The target was a carrier domain-containing protein from Sellimonas intestinalis, shown here as a sequence that may be only one domain of it. Carrier domains are small helical proteins that ferry attached chemical groups between enzymes.

Target sequence: MSKNDICEKVMGILKQILDYNNGLIPTTYTEEFGERLSSIEFVTFIVEIESEFEIEIDDDDFELNNMDTVEKIANLVTRYLSEEASQ

The site combined two kinds of surface. Target residues Ile40, Val43 and Val47 offered greasy side chains along a helix, with Phe62 adding an aromatic one from a nearby loop. Around them lay acidic residues: Glu48, Glu50, Glu56 and Asp59.

The binder was a minibinder of 91 residues.

Starting binder: SNLSPEEEKEVKKELQKLVQRVIEKFEKFENGEIDFKELVEDLEEIVEEIKEVLKKNGMDDLYEELKKENIKKMDKDEFLLLIYKLLRLTK

Predicted complex (target, then binder):
Amino acid sequence: MSKNDICEKVMGILKQILDYNNGLIPTTYTEEFGERLSSIEFVTFIVEIESEFEIEIDDDDFELNNMDTVEKIANLVTRYLSEEASQ
Amino acid sequence: SNLSPEEEKEVKKELQKLVQRVIEKFEKFENGEIDFKELVEDLEEIVEEIKEVLKKNGMDDLYEELKKENIKKMDKDEFLLLIYKLLRLTK
């Protein structure tokens, strides 16, 4: 799965949440969106990411600064998928 | 396990309802409708209900993990992490 494919899937999930709360959709993968999500929306978003990619994100990575752009999330997902392939 | 697929589905539905109640209390706290002391008291009650569901259904590993959590000593960020872990439990 390419990084662009991951970005598209992440954007799709994010859009669903932002459409529900009337938030502005980021127009690029590097646009920060963290302030557009409530704490609960953020947690829900990350659980949906875990479901989509079948990964479990460690507590140490669970932090908004690591996850406030589509690109940062895609990089994180890429790392977890690469670690699964190496095992 | 001791649970049939149908029993597992019903337990997950029950857990989902309890976790939704945790979420609703946390949202009330973030909206200023309840204070932090009230949040702690409410979450203690709901988490005890979650533990009882786990124990009743033989989910001992998850029960023991949740039993280790000290709700009274958690800050807001620790509660958010707890909610994250609880949401996974319902998947």

Its first helix placed Ile23, Phe26 and Glu27 against target Ile40, while binder Glu30 hydrogen-bonded to target Ser39. Its fourth helix supplied most of the remaining contacts, and Lys91 followed in a loop. Every verdict on binding below came from a computed score of the interface, and the structures too were modelled, not measured. Each variant was compared with the baseline, meaning the best design up to that point.

## Isoleucine 83 to phenylalanine

Binder Ile83, on the fourth helix, rested against target Ile40. The mutation exchanged a branched aliphatic side chain for a larger, flat aromatic one.

For the binder in complex with the target, this was predicted to be a strongly affinity-reducing change, so the starting design remained the baseline. Phe83 still touched Ile40 and also reached Val43, but neighboring binder Leu80 lost its contact with Val43. The likely reason was size: the bulkier ring seemed to intrude on space that Leu80 had used.

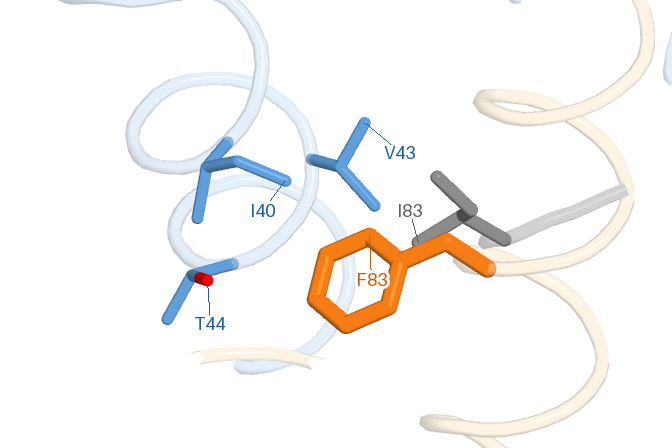
Isoleucine 83 to phenylalanine, with the old side chain in gray, the new one in orange and target residues Ile40, Val43 and Thr44 in blue. Dashes in these pictures mark polar contacts in a single prediction; the text follows the consensus of the predictions, so the two can differ.

## Tyrosine 84 to arginine

Binder Tyr84 sat centrally on the fourth helix. It touched target Val43, Ile46, Val47, Glu50 and Phe62, and hydrogen-bonded to Glu50 and to the backbone of Ile57. The mutation replaced a neutral aromatic residue with a long, positively charged one.

After tyrosine 84 to arginine, the binder was predicted to hold on to the target more tightly than the baseline did. The mutation was carried forward. Arg84 kept contact with Val43, Val47 and Phe62 and the hydrogen bond to the Ile57 backbone, and it formed salt bridges with Glu50 and Asp59. Binder Lys85 lost its salt bridge with Asp59, and Arg88 lost one with Glu56. A positive charge between two acidic residues probably outweighed those losses.

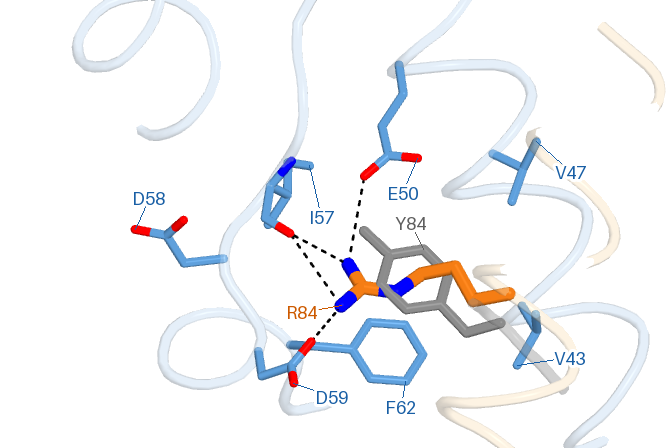
Tyrosine 84 to arginine, beside target residues Val43, Val47, Glu50, Ile57, Asp58, Asp59 and Phe62.

## Leucine 81 to glutamate

Binder Leu81, on the fourth helix, lay against target Asp59 and Phe62. The mutation put a negative charge where a greasy side chain had been.

Carrying leucine 81 to glutamate, the binder was predicted to bind about like the baseline, which stayed unchanged. Glu81 stood near Asp59, which carries the same charge, and the contact with Phe62 was gone. On the first helix, however, binder Glu30 gained hydrogen bonds to Ser38 and to the backbone of Ser39, along with contact to Ile40. Those gains may have offset an unfavorable charge pairing.

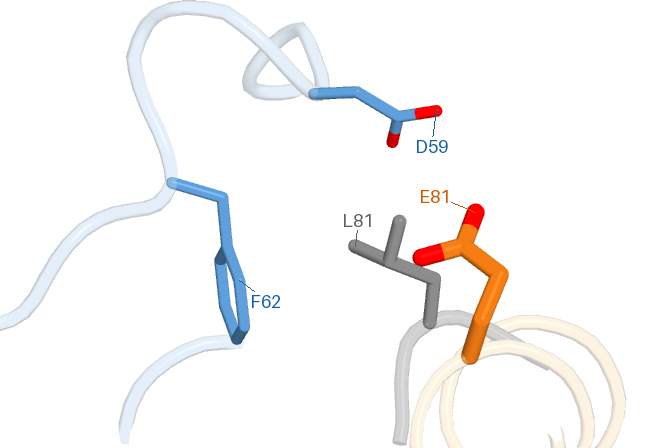
Leucine 81 to glutamate, beside target residues Asp59 and Phe62.

## Glutamate 27 to tyrosine, with arginine 88 to glutamine

Two mutations came together. Binder Glu27, on the first helix, made only a light contact with target Ile40. Binder Arg88, on the fourth, held a salt bridge with Glu50, lay against Glu56 and hydrogen-bonded to the backbone of Ile57. Tyrosine brought an aromatic ring to the first position; glutamine removed the charge from the second.

With both mutations, the binder was expected to bind less tightly, and neither was kept. Tyr27 met target Tyr20, Ile40 and Glu41, with a hydrogen bond to Glu41, and binder Glu30 gained hydrogen bonds to Ser38 and to the backbones of Ser39 and Ile40. Gln88 kept only a hydrogen bond to Glu50, and Leu81 lost both its target contacts. The lost positive charge offers a plausible reason, but this pair alone could not apportion the blame.

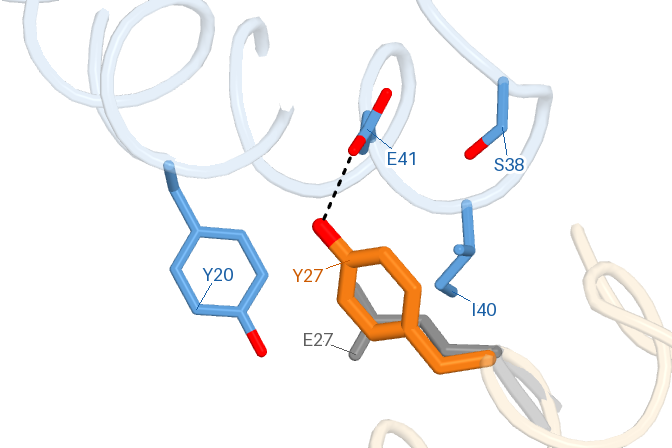
Glutamate 27 to tyrosine, with the old binder laid onto the new pose, beside target residues Tyr20, Ser38, Ile40 and Glu41.

## Phenylalanine 26 to valine, with leucine 80 to glutamine

Binder Phe26, on the first helix, pressed its ring against target Ile40. Binder Leu80, on the fourth, covered Ser39 and Val43. The first mutation shortened a greasy side chain; the second made one polar.

With the baseline as reference, the pair lowered predicted affinity for the target by a large margin, and the baseline stood. Val26 still met Ile40, but Gln80 made only slight contact with Val43. Binder Ile83 also lost Ile40, and Leu81 lost Phe62. Less greasy surface at both positions was the probable cause, though their shares could not be separated.

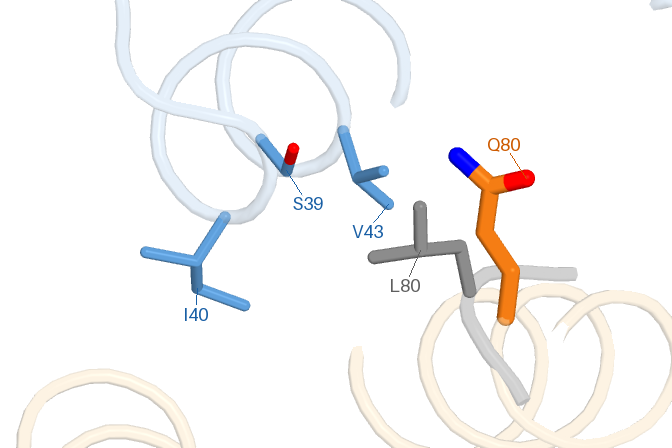
Leucine 80 to glutamine, beside target residues Ser39, Ile40 and Val43.

## Arginine 88 to lysine

Here binder Arg88 changed alone. Its salt bridge with target Glu50, contact with Glu56 and hydrogen bond to the Ile57 backbone were all at stake. Lysine retained the positive charge but had a single amine in place of arginine's broad, multiply bonding head group.

For arginine 88 to lysine, predicted binding to the target was lower, and arginine stayed in the baseline. Lys88 made salt bridges with both Glu50 and Glu56, yet the hydrogen bond to Ile57 disappeared. Binder Ile23 also lost its contact with Ile40. Charge alone was apparently not enough here; arginine's additional hydrogen-bonding capacity probably mattered.

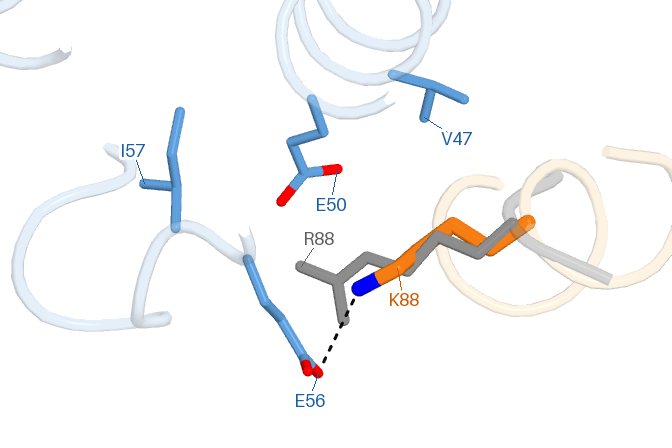
Arginine 88 to lysine, beside target residues Val47, Glu50, Glu56 and Ile57.

## Phenylalanine 26 to histidine, with lysine 91 to glutamate

Binder Phe26 again lay against target Ile40. Binder Lys91, in the loop after the fourth helix, touched Val47 and formed a salt bridge with Glu48. Histidine kept a ring but made it more polar, while glutamate reversed the charge at position 91.

For the binder in complex with the target, the double mutation was predicted to be a strongly affinity-reducing change; neither part was adopted. His26 still reached Ile40 and Glu91 still reached Val47, but the salt bridge with Glu48 was gone. Binder Arg88 gained one with Glu56. A polar ring on a greasy contact and a negative charge near Glu48 were both plausible causes, and the result did not tell them apart.

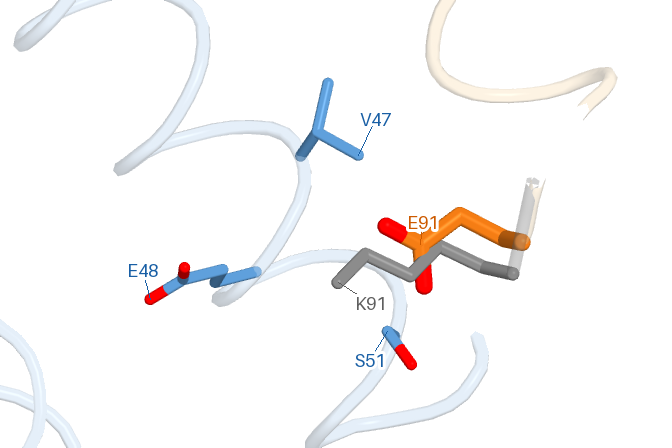
Lysine 91 to glutamate, beside target residues Val47, Glu48 and Ser51.

## Leucine 87 to methionine

Binder Leu87, on the fourth helix, lay against target Val47. Methionine offered a similarly greasy side chain, but an unbranched and more flexible one.

After leucine 87 to methionine, the binder was predicted to hold on to the target about as tightly as the baseline did, and leucine was retained. Met87 kept Val47 and added Val43. The two side chains probably performed nearly alike because both are nonpolar and similar in size.

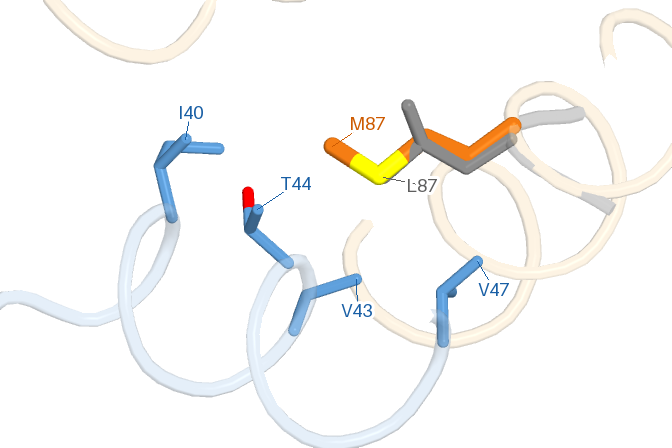
Leucine 87 to methionine, beside target residues Ile40, Val43, Thr44 and Val47.

## Leucine 18 to proline, with arginine 84 to lysine

Binder Leu18, on the first helix, had no steady contact with the target. Binder Arg84 touched Val43, Val47 and Phe62, bridged Glu50 and Asp59, and hydrogen-bonded to the Ile57 backbone. Proline is usually awkward within a helix; lysine preserved the charge at position 84.

Carrying both mutations, the binder was predicted to bind like the baseline, and neither was carried forward. Pro18 remained clear of the target. Lys84 kept Val43, Phe62 and the Asp59 salt bridge, but lost Val47, Glu50 and the Ile57 backbone. Binder Glu30 gained hydrogen bonds to Ser38 and to the backbones of Ser39 and Ile40. The retained positive charge may have helped preserve binding, although the paired change left this uncertain.

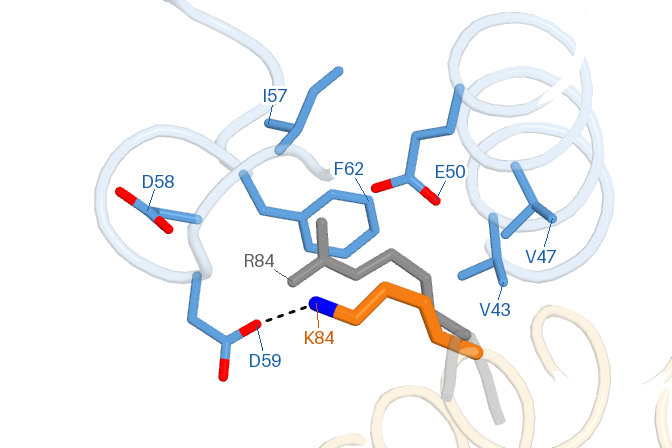
Arginine 84 to lysine, beside target residues Val43, Val47, Glu50, Ile57, Asp58, Asp59 and Phe62.

## Isoleucine 23 to alanine, with lysine 68 to arginine

Binder Ile23, on the first helix, touched target Ile40. Binder Lys68, on the third, had no steady target contact. Alanine left a much smaller side chain at the interface; arginine kept the positive charge away from it.

With these two mutations, the binder was expected to bind more tightly, and both entered the baseline. Ala23 still met Ile40, Arg68 still made no steady contact, and binder Leu87 now reached Val43 as well as Val47. The smaller residue may have eased the fit around Ile40, but the contacts did not establish which mutation was responsible.

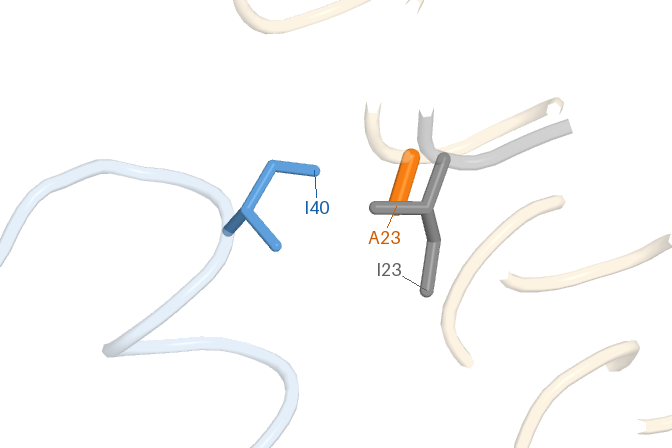
Isoleucine 23 to alanine, beside target residue Ile40.

## Phenylalanine 26 to isoleucine, with arginine 84 to lysine

Binder Phe26 supplied an aromatic contact to target Ile40. Arg84 supplied salt bridges to Glu50 and Asp59, the Ile57 backbone hydrogen bond, and contact with Val43, Val47 and Phe62. Isoleucine stayed greasy without the ring; lysine stayed charged.

With the baseline as reference, the pair lowered predicted affinity for the target sharply, and both were dropped. The model did not place the altered binder reliably enough for new contacts to be read. Loss of the aromatic ring was a possible reason, but the pair did not isolate it.

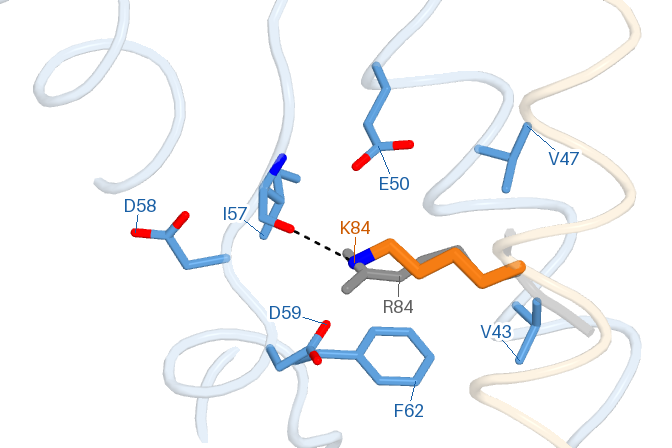
Arginine 84 to lysine, beside target residues Val43, Val47, Glu50, Ile57, Asp58, Asp59 and Phe62.

## Arginine 84 to tyrosine, with leucine 87 to aspartate

The first mutation restored the starting residue at binder position 84, giving up arginine's salt bridges with target Glu50 and Asp59. The second replaced Leu87, which covered Val43 and Val47, with a short, negatively charged side chain.

For this pair, predicted binding to the target was far lower, and the baseline was unchanged. Tyr84 recovered Ile46 and a hydrogen bond to Glu50, and binder Lys85 regained its Asp59 salt bridge. Asp87 kept Val47 but lost Val43. Removing a positive charge and adding a negative one probably both suited this acidic, partly greasy surface poorly, in proportions that remained unknown.

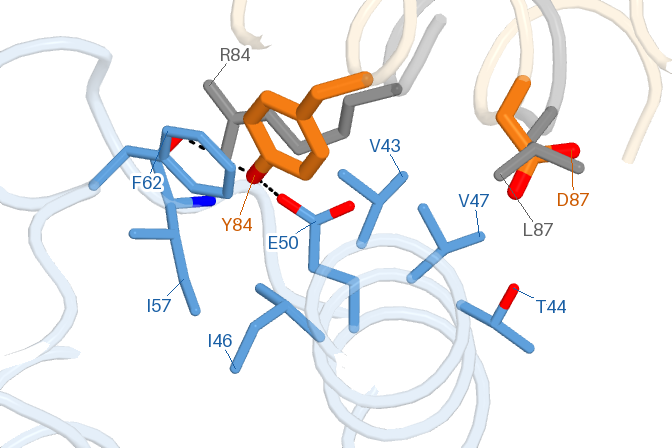
Arginine 84 to tyrosine and leucine 87 to aspartate, beside target residues Val43, Thr44, Ile46, Val47, Glu50, Ile57 and Phe62.

## Lysine 91 to tyrosine

Binder Lys91 touched target Val47 and formed a salt bridge with Glu48. Tyrosine gave up the charge but brought an aromatic ring and a hydroxyl group.

For the binder in complex with the target, lysine 91 to tyrosine was predicted to be an affinity-neutral change, and lysine stayed. Tyr91 touched Val47, Glu48 and Ser51, and hydrogen-bonded to Glu48. The broader contact and new hydrogen bond probably made up for the lost salt bridge.

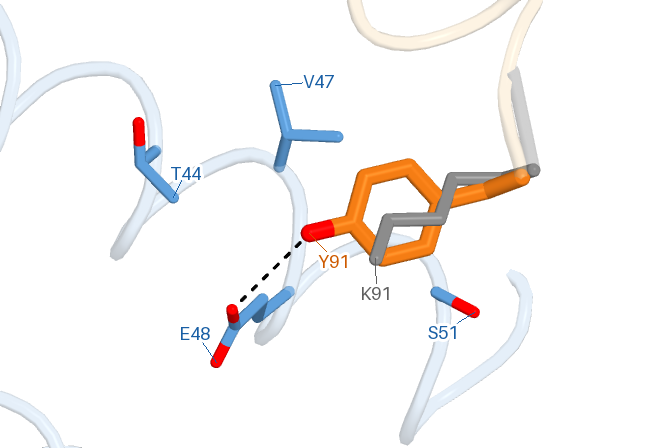
Lysine 91 to tyrosine, beside target residues Thr44, Val47, Glu48 and Ser51.

## Isoleucine 83 to tyrosine, with arginine 88 to phenylalanine

Binder Ile83 lay against target Ile40, while Arg88 held Glu50, Glu56 and the Ile57 backbone. Both positions received aromatic residues, one with a hydroxyl group and one wholly greasy.

After the double mutation, the binder was predicted to hold on to the target far more loosely than the baseline did. Neither mutation was kept. Tyr83 met Ile40 and Val43 and hydrogen-bonded to Thr44, but Phe88 had no steady target contact. Binder Ala23 lost Ile40, and Leu81 lost Asp59. The absence of arginine's charge and hydrogen bonding was a likely contributor, alongside the bulk added at position 83.

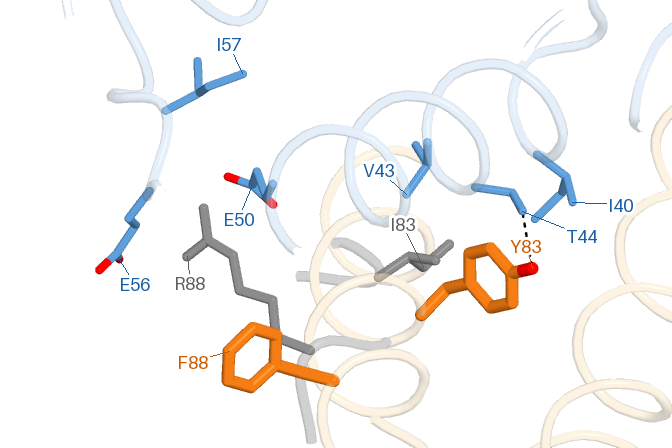
Isoleucine 83 to tyrosine and arginine 88 to phenylalanine, beside target residues Ile40, Val43, Thr44, Glu50, Glu56 and Ile57.

## Arginine 88 to glutamine

This variant changed binder Arg88 alone. Glutamine could still form hydrogen bonds, but it was shorter and uncharged, so the salt bridge with target Glu50 could not survive.

Carrying arginine 88 to glutamine, the binder was predicted to bind much worse than the baseline, which kept arginine. Gln88 hydrogen-bonded to Glu50 and touched Val47, but lost Glu56 and the Ile57 backbone. Binder Arg84 lost Val47, and Leu87 lost Val43. The missing positive charge was the likeliest reason.

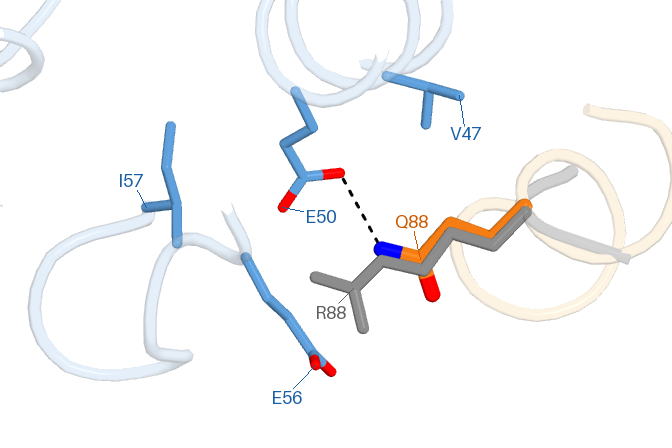
Arginine 88 to glutamine, beside target residues Val47, Glu50, Glu56 and Ile57.

## Glutamate 27 to proline

Binder Glu27, within the first helix, touched target Ile40. Proline removed the acidic side chain and, because its ring constrains the backbone, tended to disturb a helix.

With glutamate 27 to proline, the binder was expected to bind far less tightly, and glutamate remained. Pro27 had no steady target contact. Elsewhere, binder Glu30 touched Ser39, Arg88 touched Val47 and Lys91 touched Ser51, but these gains did not rescue the prediction. Disruption of the helix was the probable cause.

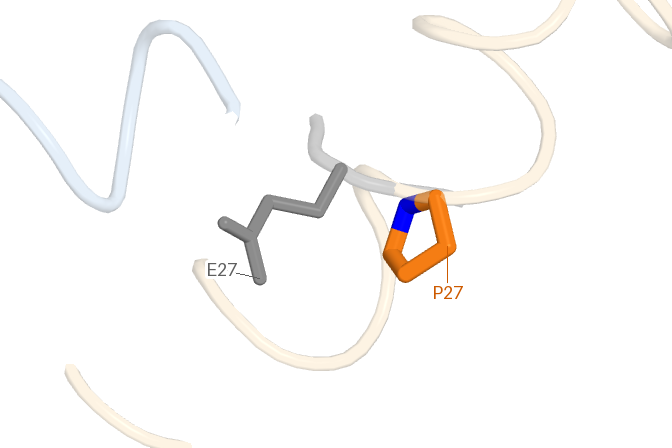
Glutamate 27 to proline, with the old binder laid onto the new pose; no target residue lay close enough to be drawn.

## Leucine 39 to phenylalanine

Binder Leu39 sat on the second helix, without steady contact with the target. Phenylalanine kept the position greasy but made it larger and aromatic.

With the baseline as reference, leucine 39 to phenylalanine raised predicted affinity for the target, and it was carried forward. Phe39 also made no steady target contact, and no other contact changed. The interface therefore did not explain the gain; an effect within the binder itself was possible but not shown.

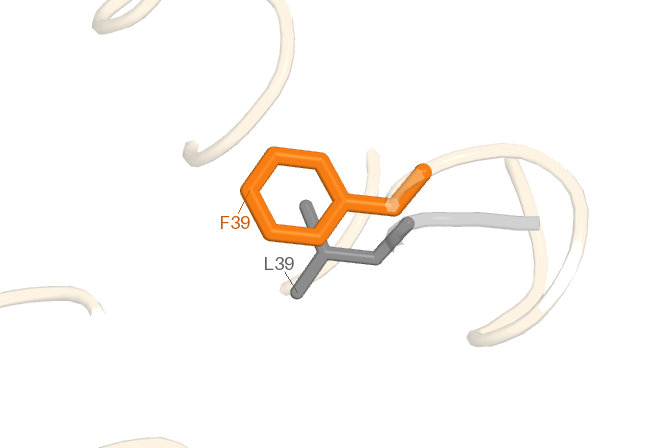
Leucine 39 to phenylalanine; no target residue lay close enough to be drawn.

## Leucine 87 to alanine, with arginine 88 to glutamine

Binder Leu87 covered target Val43 and Val47. Its neighbor Arg88 bridged Glu50, lay against Glu56 and hydrogen-bonded to the Ile57 backbone. Alanine shortened the first side chain, and glutamine removed the charge from the second.

For this pair, predicted binding to the target was far lower, and the baseline survived intact. Ala87 kept Val47 but lost Val43. Gln88 again touched Val47 and hydrogen-bonded to Glu50, without the other arginine contacts. Loss of charge at position 88 was probably important, consistent with glutamine's result there alone; any added cost from alanine was unresolved.

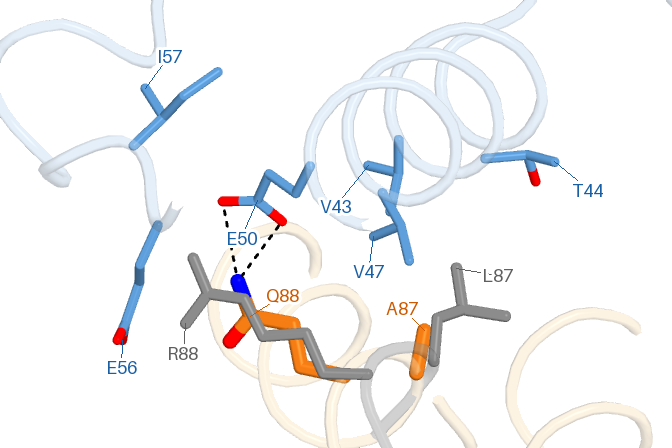
Leucine 87 to alanine and arginine 88 to glutamine, beside target residues Val43, Thr44, Val47, Glu50, Glu56 and Ile57.

## The final design and its lessons

The best design overall carried tyrosine 84 to arginine, isoleucine 23 to alanine, lysine 68 to arginine and leucine 39 to phenylalanine. It was predicted to bind far better than the starting design.

Final binder: SNLSPEEEKEVKKELQKLVQRVAEKFEKFENGEIDFKEFVEDLEEIVEEIKEVLKKNGMDDLYEELKRENIKKMDKDEFLLLIRKLLRLTK

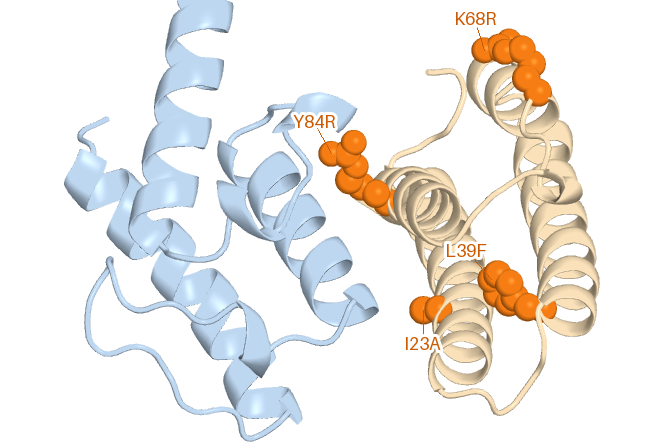
The whole final complex, with the target in pale blue, the binder in pale orange and the side chains that differ from the start shown as orange spheres.

The predictions favored a binder that joined greasy contacts to well-placed positive charge. Position 88 gave the clearest lesson: arginine outperformed both lysine and glutamine when each was tested alone, so charge and hydrogen bonding both appeared useful beside target Glu50, Glu56 and Ile57. At position 84, arginine was favored over the original tyrosine. Lysine there was tolerated in one pair but not in another, where phenylalanine 26 had also changed.

Near target Ile40 and Val43, position 83 favored isoleucine over a larger aromatic residue, although tyrosine was tried only in a pair. Phenylalanine was the safest choice at position 26: valine, histidine and isoleucine all accompanied large predicted losses, but never alone. Position 87 accepted leucine or methionine; alanine and aspartate appeared only in losing pairs. Leucine at 80 was likewise worth keeping, with the same reservation about glutamine.

Some positions were more forgiving. Glutamate at 81 and tyrosine at 91 were each predicted to be neutral, so neither leucine nor lysine was strictly required there. Glutamate at 91 was riskier beside Glu48, though its test was paired. Alanine at 23 belonged to a favorable pair, and proline at 27 was best avoided. Finally, phenylalanine 39 showed that a position away from the interface could matter to the prediction even when the contacts gave no reason.